# Design review: a nanobody against a bacterial 2-alkenal reductase

Target, the reductase or possibly one domain of it: MMPGVSIEDILRSAEDAVFLLRSGNGMGTGFVVSSDGHILTCRHVIHSETLEVVSSYGKIWQSPVLAQDPLYDLAMLKIDQLHAPCLTFADPMSIQTGQRVYALGHPLGLDFTVSQGIISNRNRLIQGASFIQTDVALNPGNSGGPILNEKGEVIGMANSMISIEHAQGLGFAIALRYIFAFASQLRIKLQRAREFTVAE

Starting nanobody: QVQLQESGGGLVQAGGSLRLSCAASAALSSFKAMGWYRQAPGKERAAAAAAEGDKPYIAADSVKGRFTISRDNAKNTVYLQMNSLKPEDTAVYYCAALSRAGGRYIYWGQGTQVTVSS

The site centers on the target's loop of Pro70, Leu71 and Tyr72, with Arg43, Gln68, Asp69, Gln127, Ile162 and the helical Ala181 and Gln185 around it. Numbering is sequential along each chain, with no antibody scheme. Mutated residues belong to the binder, their contact partners to the target.

All structures and binding outcomes here are computed, and none has been tested experimentally. Each mutant is built on and compared with the baseline, the best design so far.

## 1. Position 105

This mutant has tryptophan in place of Tyr105, a CDR3 residue that packs against Gln127 and hydrogen-bonds to it through the backbone. Following the mutation, the complex shows impaired predicted binding. Tryptophan keeps the packing but loses the bond, and its extra hydrophobic bulk may be unhelpful beside a polar partner.

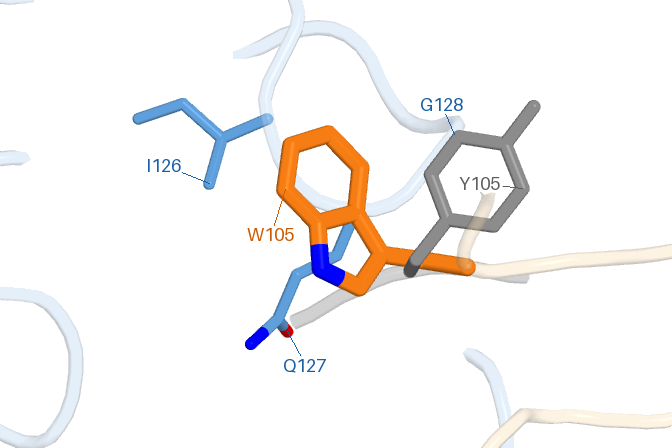
Tryptophan in place of Tyr105 near Gln127, with the old side chain gray, the new one orange and target residues blue. The close-ups each come from a single predicted structure, whose polar contacts are dashed; some don't hold up in repeat predictions, and the text doesn't count them.

## 2. Positions 34, 57 and 105

Valine goes in place of Met34 (CDR1), phenylalanine in place of Tyr57 (CDR2) and isoleucine in place of Tyr105. Met34 grazes Leu71, while Tyr57 hydrogen-bonds to Arg43 and lies against Gln68 and Pro70. The mutations make the binder inferior to the baseline in predicted binding. Both tyrosines' hydrogen bonds disappear, as does packing of the binder's Leu98 on Leu71 and Ile106 on Tyr72. New contact between its Glu44 and the target's Arg177 apparently does not compensate.

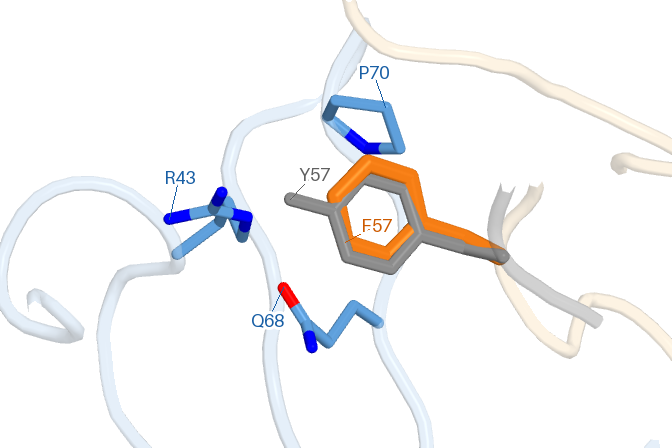
Phenylalanine in place of Tyr57, with Arg43, Gln68 and Pro70.

## 3. Position 33

Lysine goes in place of Ala33, which rests on Pro70 and Leu71 from CDR1. What this produces is much weaker predicted binding. No reliable complex emerges, probably because a long, charged side chain fits poorly against this nonpolar patch.

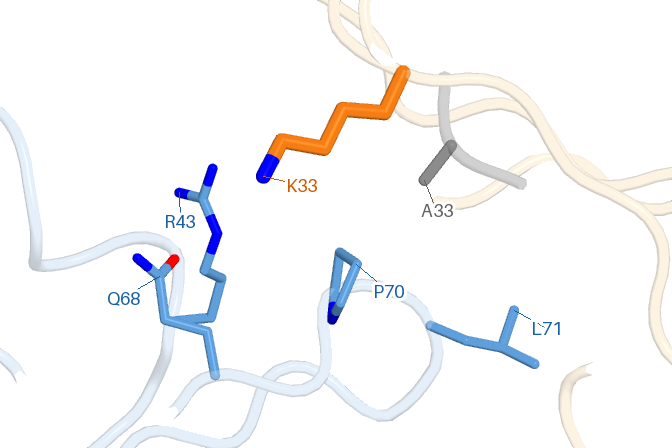
Lysine in place of Ala33, near Pro70 and Leu71.

## 4. Positions 35, 52 and 104

Here tyrosine is in place of Gly35, isoleucine in place of Glu52 and histidine in place of Arg104. Gly35 (CDR1) skims Leu71, and Glu52 (CDR2) forms a salt bridge with Arg43 and touches Pro70. Arg104 (CDR3) hydrogen-bonds to Gln127 and the backbone of Pro70 and Leu71, and contacts Ile162. Carrying these mutations, the binder is greatly impaired in modelled binding. Its placement is uncertain, and the lost salt bridge is only one possible cause.

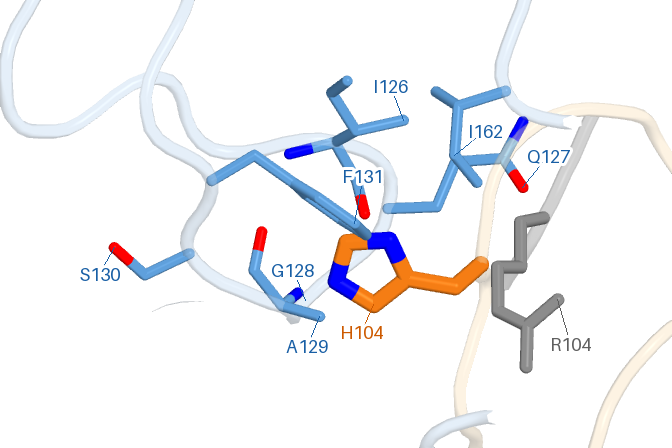
Histidine in place of Arg104, overlaid on the earlier pose near Gln127 and Ile162.

## 5. Position 57

This mutant has glutamine in place of Tyr57, the residue spanning Arg43, Gln68 and Pro70. The predicted effect on binding is strongly unfavorable. The model finds no dependable arrangement, suggesting that a polar side chain cannot replace the ring's nonpolar surface against Pro70.

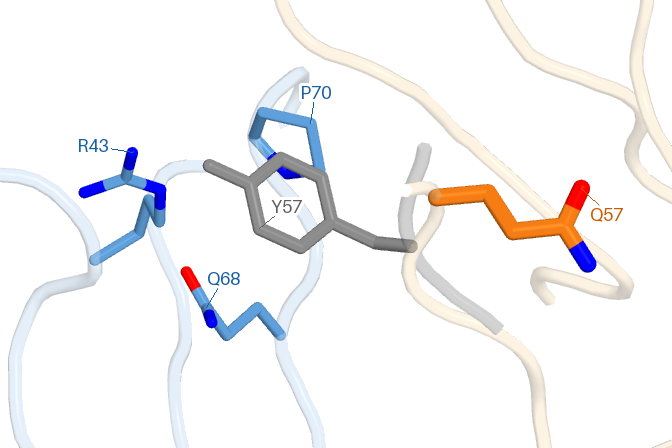
Glutamine in place of Tyr57, overlaid on the earlier pose with Arg43, Gln68 and Pro70.

## 6. Position 34

Tyrosine goes in place of Met34, which only brushes Leu71. Following this mutation, the complex shows improved predicted binding, and the mutant becomes the baseline. Tyr34 is equally marginal, but the binder's Ile58 now packs on Ala67 and its Arg104 on Gln127. The benefit may be indirect, through repositioned loops.

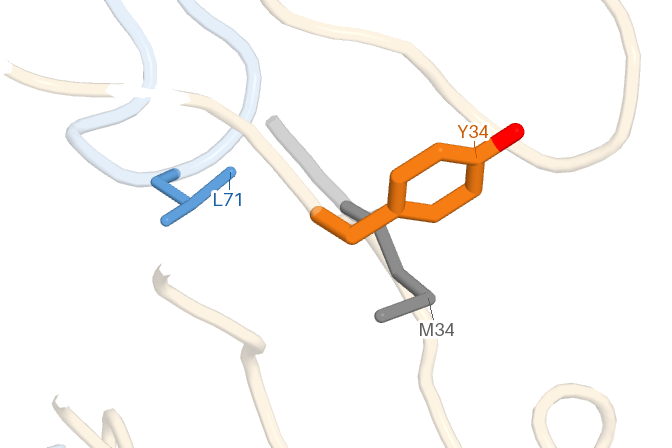
Tyrosine in place of Met34, with Leu71.

## 7. Position 52

Tyrosine goes in place of Glu52, which pairs with Arg43 and touches Pro70. This makes the binder far inferior to the baseline in predicted binding. No convincing pose remains. Because the mutation stands alone, it suggests that Arg43 needs its negatively charged partner, though the ring's bulk could also interfere.

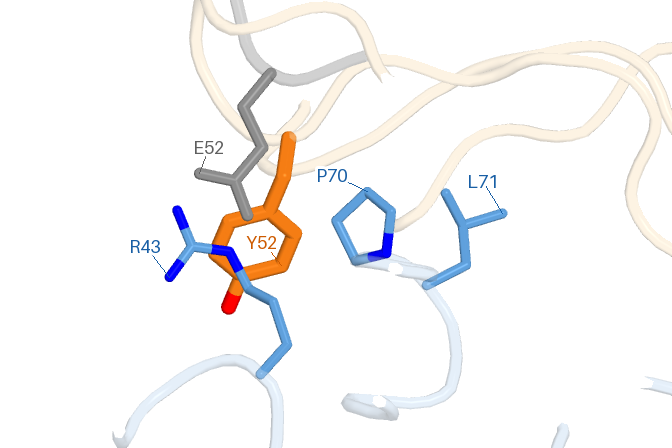
Tyrosine in place of Glu52, overlaid on the earlier pose with Arg43, Pro70 and Leu71.

## 8. Positions 57, 58 and 104

This mutant has arginine in place of Tyr57, threonine in place of Ile58 and tyrosine in place of Arg104. Tyr57 is bonded to Arg43, Ile58 (CDR2) touches Ala67 and shares a backbone hydrogen bond with Gln68, and Arg104 meets Gln127. What results is much weaker computed binding, without a trustworthy structure. Arg57 might repel the target's Arg43, but its role is not isolated.

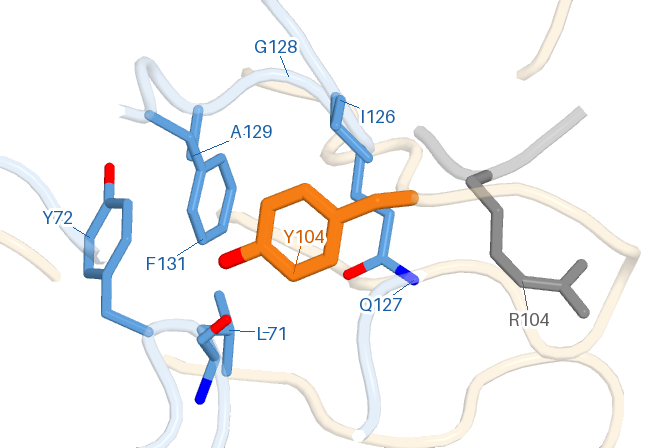
Tyrosine in place of Arg104, overlaid on the earlier pose near Leu71, Tyr72 and Gln127.

## 9. Positions 52, 59 and 106

Serine goes in place of Glu52, arginine in place of Ala59 and leucine in place of Ile106. Glu52 pairs with Arg43, and Ala59 (CDR2) lightly touches Gln68, Phe182, Gln185 and Leu186. Ile106 (CDR3) covers Leu71 and Tyr72 and forms a backbone bond with Gln127. Carrying all three, the binder is severely impaired in predicted binding. The complex is unresolved. Losing the salt bridge may suffice, though the other mutations could contribute.

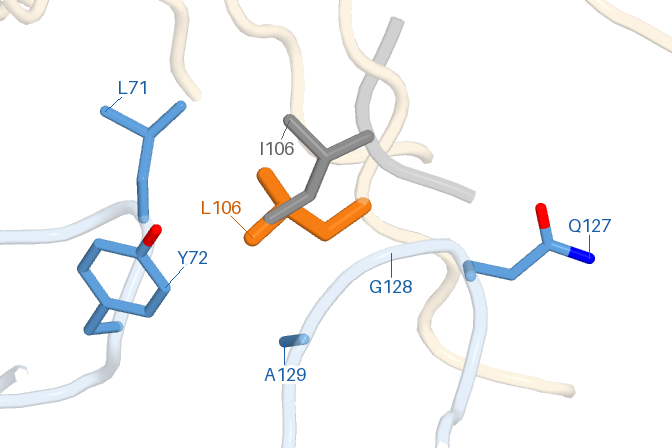
Leucine in place of Ile106, near Leu71, Tyr72 and Gln127.

## 10. Positions 51, 52 and 97

Here methionine is in place of Ala51, lysine in place of Glu52 and tyrosine in place of Ala97. Flanking the Arg43 salt bridge, Ala51 (CDR2) grazes Pro70, while Ala97 (CDR3) grazes Leu71. The modelled effect on binding is highly unfavorable. The binder cannot be placed reliably, plausibly in part because lysine turns attraction to Arg43 into repulsion.

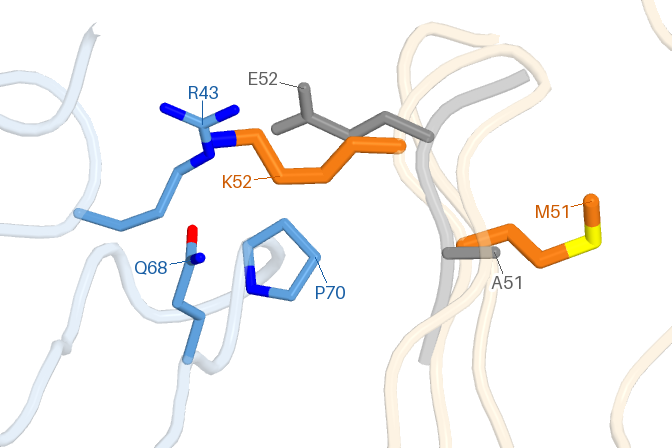
Lysine in place of Glu52 and methionine in place of Ala51, overlaid on the earlier pose with Arg43, Gln68 and Pro70.

## 11. Position 105

Glutamate goes in place of Tyr105, which in this baseline only skims Gln127 and Gly128. Following the mutation, the complex shows improved predicted binding, so Glu105 joins Tyr34 in the baseline. It hardly contacts Gln127. Elsewhere, the binder's Asp61 gains a salt bridge with Arg187, while Ile58 leaves Ala67. A polar residue may suit this peripheral position, but local contacts do not explain the gain.

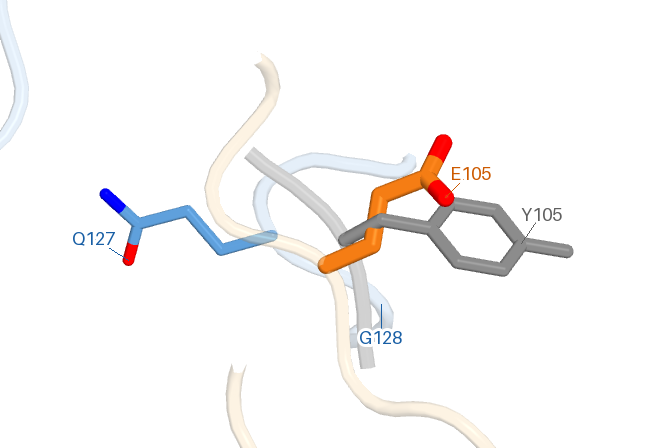
Glutamate in place of Tyr105, with Gln127 and Gly128.

## 12. Positions 35, 57 and 106

This mutant has lysine in place of Gly35, phenylalanine in place of Tyr57 and leucine in place of Ile106. Gly35 brushes Leu71, Tyr57 bonds to Arg43, and Ile106 lies on Leu71 and Tyr72. The mutations leave the binder far inferior to the baseline in predicted binding. With no credible pose, crowding or buried charge from Lys35 is only a guess.

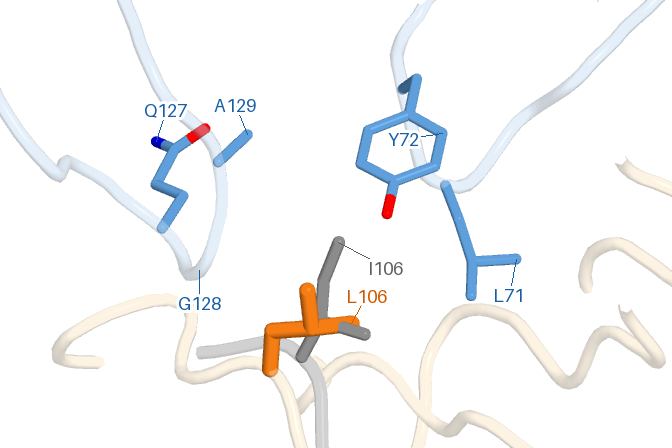
Leucine in place of Ile106, overlaid on the earlier pose near Leu71, Tyr72 and Gln127.

## 13. Positions 52, 58 and 104

Threonine goes in place of Glu52, valine in place of Ile58 and serine in place of Arg104. The old residues engage Arg43, the Gln68 backbone and Gln127, respectively. What this produces is far weaker predicted binding. The docking is unreliable, as in every mutant so far that removes the acid at 52.

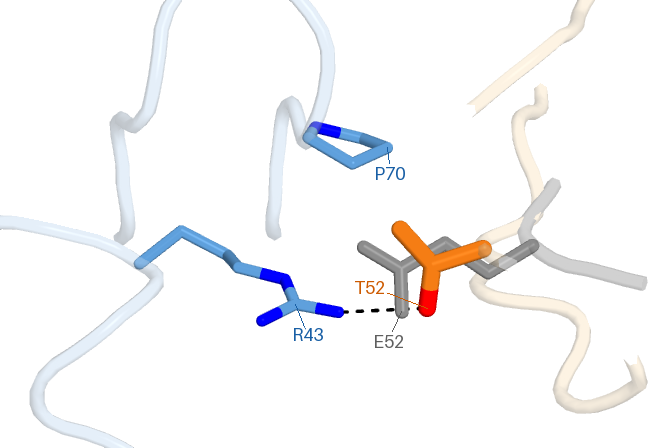
Threonine in place of Glu52, with Arg43 and Pro70.

## 14. Position 106

Threonine goes in place of Ile106, which packs against Leu71 and Tyr72. Carrying it, the binder is greatly impaired in predicted binding. Thr106 only grazes Leu71 and Gln127, and the binder's Ile58 and Asp61 lose their bonds to Gln68 and Arg187, although its Lys55 pairs with the target's Glu49. Threonine is probably too small and polar to cover this hydrophobic patch.

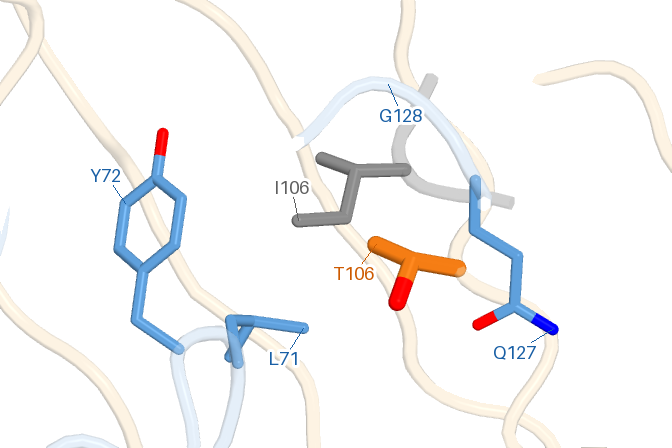
Threonine in place of Ile106, near Leu71, Tyr72 and Gln127.

## 15. Positions 35, 97 and 104

Here aspartate is in place of Gly35, glutamine in place of Ala97 and isoleucine in place of Arg104. The first two positions skim Leu71, and Arg104 contacts Gln127. The predicted effect on binding is very unfavorable. No well-defined complex forms. Charge near Leu71 and the loss of arginine are both plausible causes.

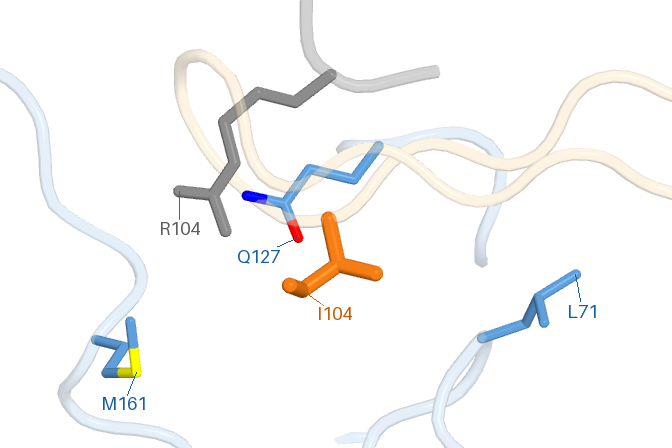
Isoleucine in place of Arg104, overlaid on the earlier pose with Leu71, Gln127 and Met161.

## 16. Positions 57, 58 and 97

This mutant has leucine in place of Tyr57, methionine in place of Ile58 and arginine in place of Ala97. Tyr57 spans Arg43, Gln68 and Pro70, Ile58 bonds to the Gln68 backbone, and Ala97 brushes Leu71. Following these mutations, the complex shows improved predicted binding, and all three are kept.

Leu57 gives up the Arg43 hydrogen bond but retains the packing on Gln68 and Pro70 and takes over the backbone bond to Gln68. Met58 reaches Phe182, Gln185 and Leu186, Arg97 stays marginal, and the binder's Glu52 leaves Pro70. The added hydrophobic contact is a likely benefit, although no mutation is isolated.

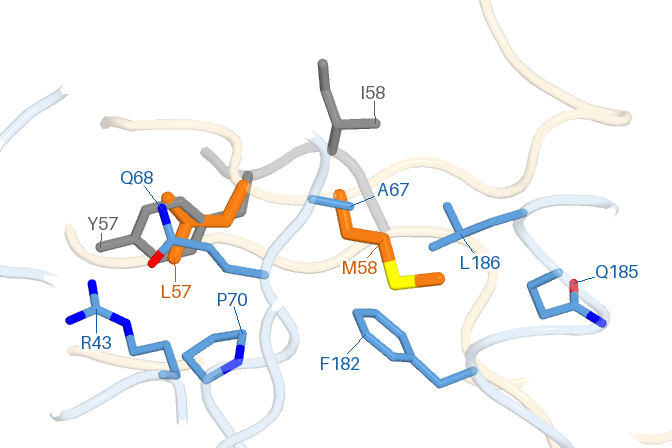
Leucine in place of Tyr57 and methionine in place of Ile58, near Gln68, Pro70, Phe182 and Leu186.

## The resulting design

The best design carries Tyr34, Leu57, Met58, Arg97 and Glu105. Its predicted binding is far better than the starting nanobody's, with moderate confidence in the interface.

Final sequence: QVQLQESGGGLVQAGGSLRLSCAASAALSSFKAYGWYRQAPGKERAAAAAAEGDKPLMAADSVKGRFTISRDNAKNTVYLQMNSLKPEDTAVYYCARLSRAGGREIYWGQGTQVTVSS

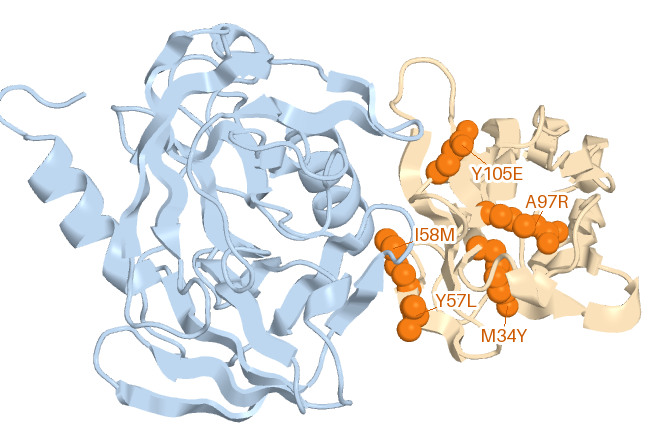
The final complex, with the target pale blue, the binder pale orange and mutated side chains as orange spheres.

## What this target wants

The predictions favor nonpolar cover over the target's Pro70, Leu71 and Tyr72, supplied by the binder's Ala33, Ala50, Leu57, Leu98 and Ile106. Its framework Tyr37 joins in and hydrogen-bonds to Asp69. Around this center they favor acids, Glu52 facing Arg43 and Asp61 facing Arg187. Met58 against the Phe182 and Leu186 helix looks useful, while Tyr34 and Glu105 seem to help indirectly.

They disfavor removing the acid at 52, lysine at 33, polar side chains at 57 or 106, and tryptophan at 105. Gly35 and Arg104 are prudent to keep, though their replacements fare poorly only in combinations and are never tested alone.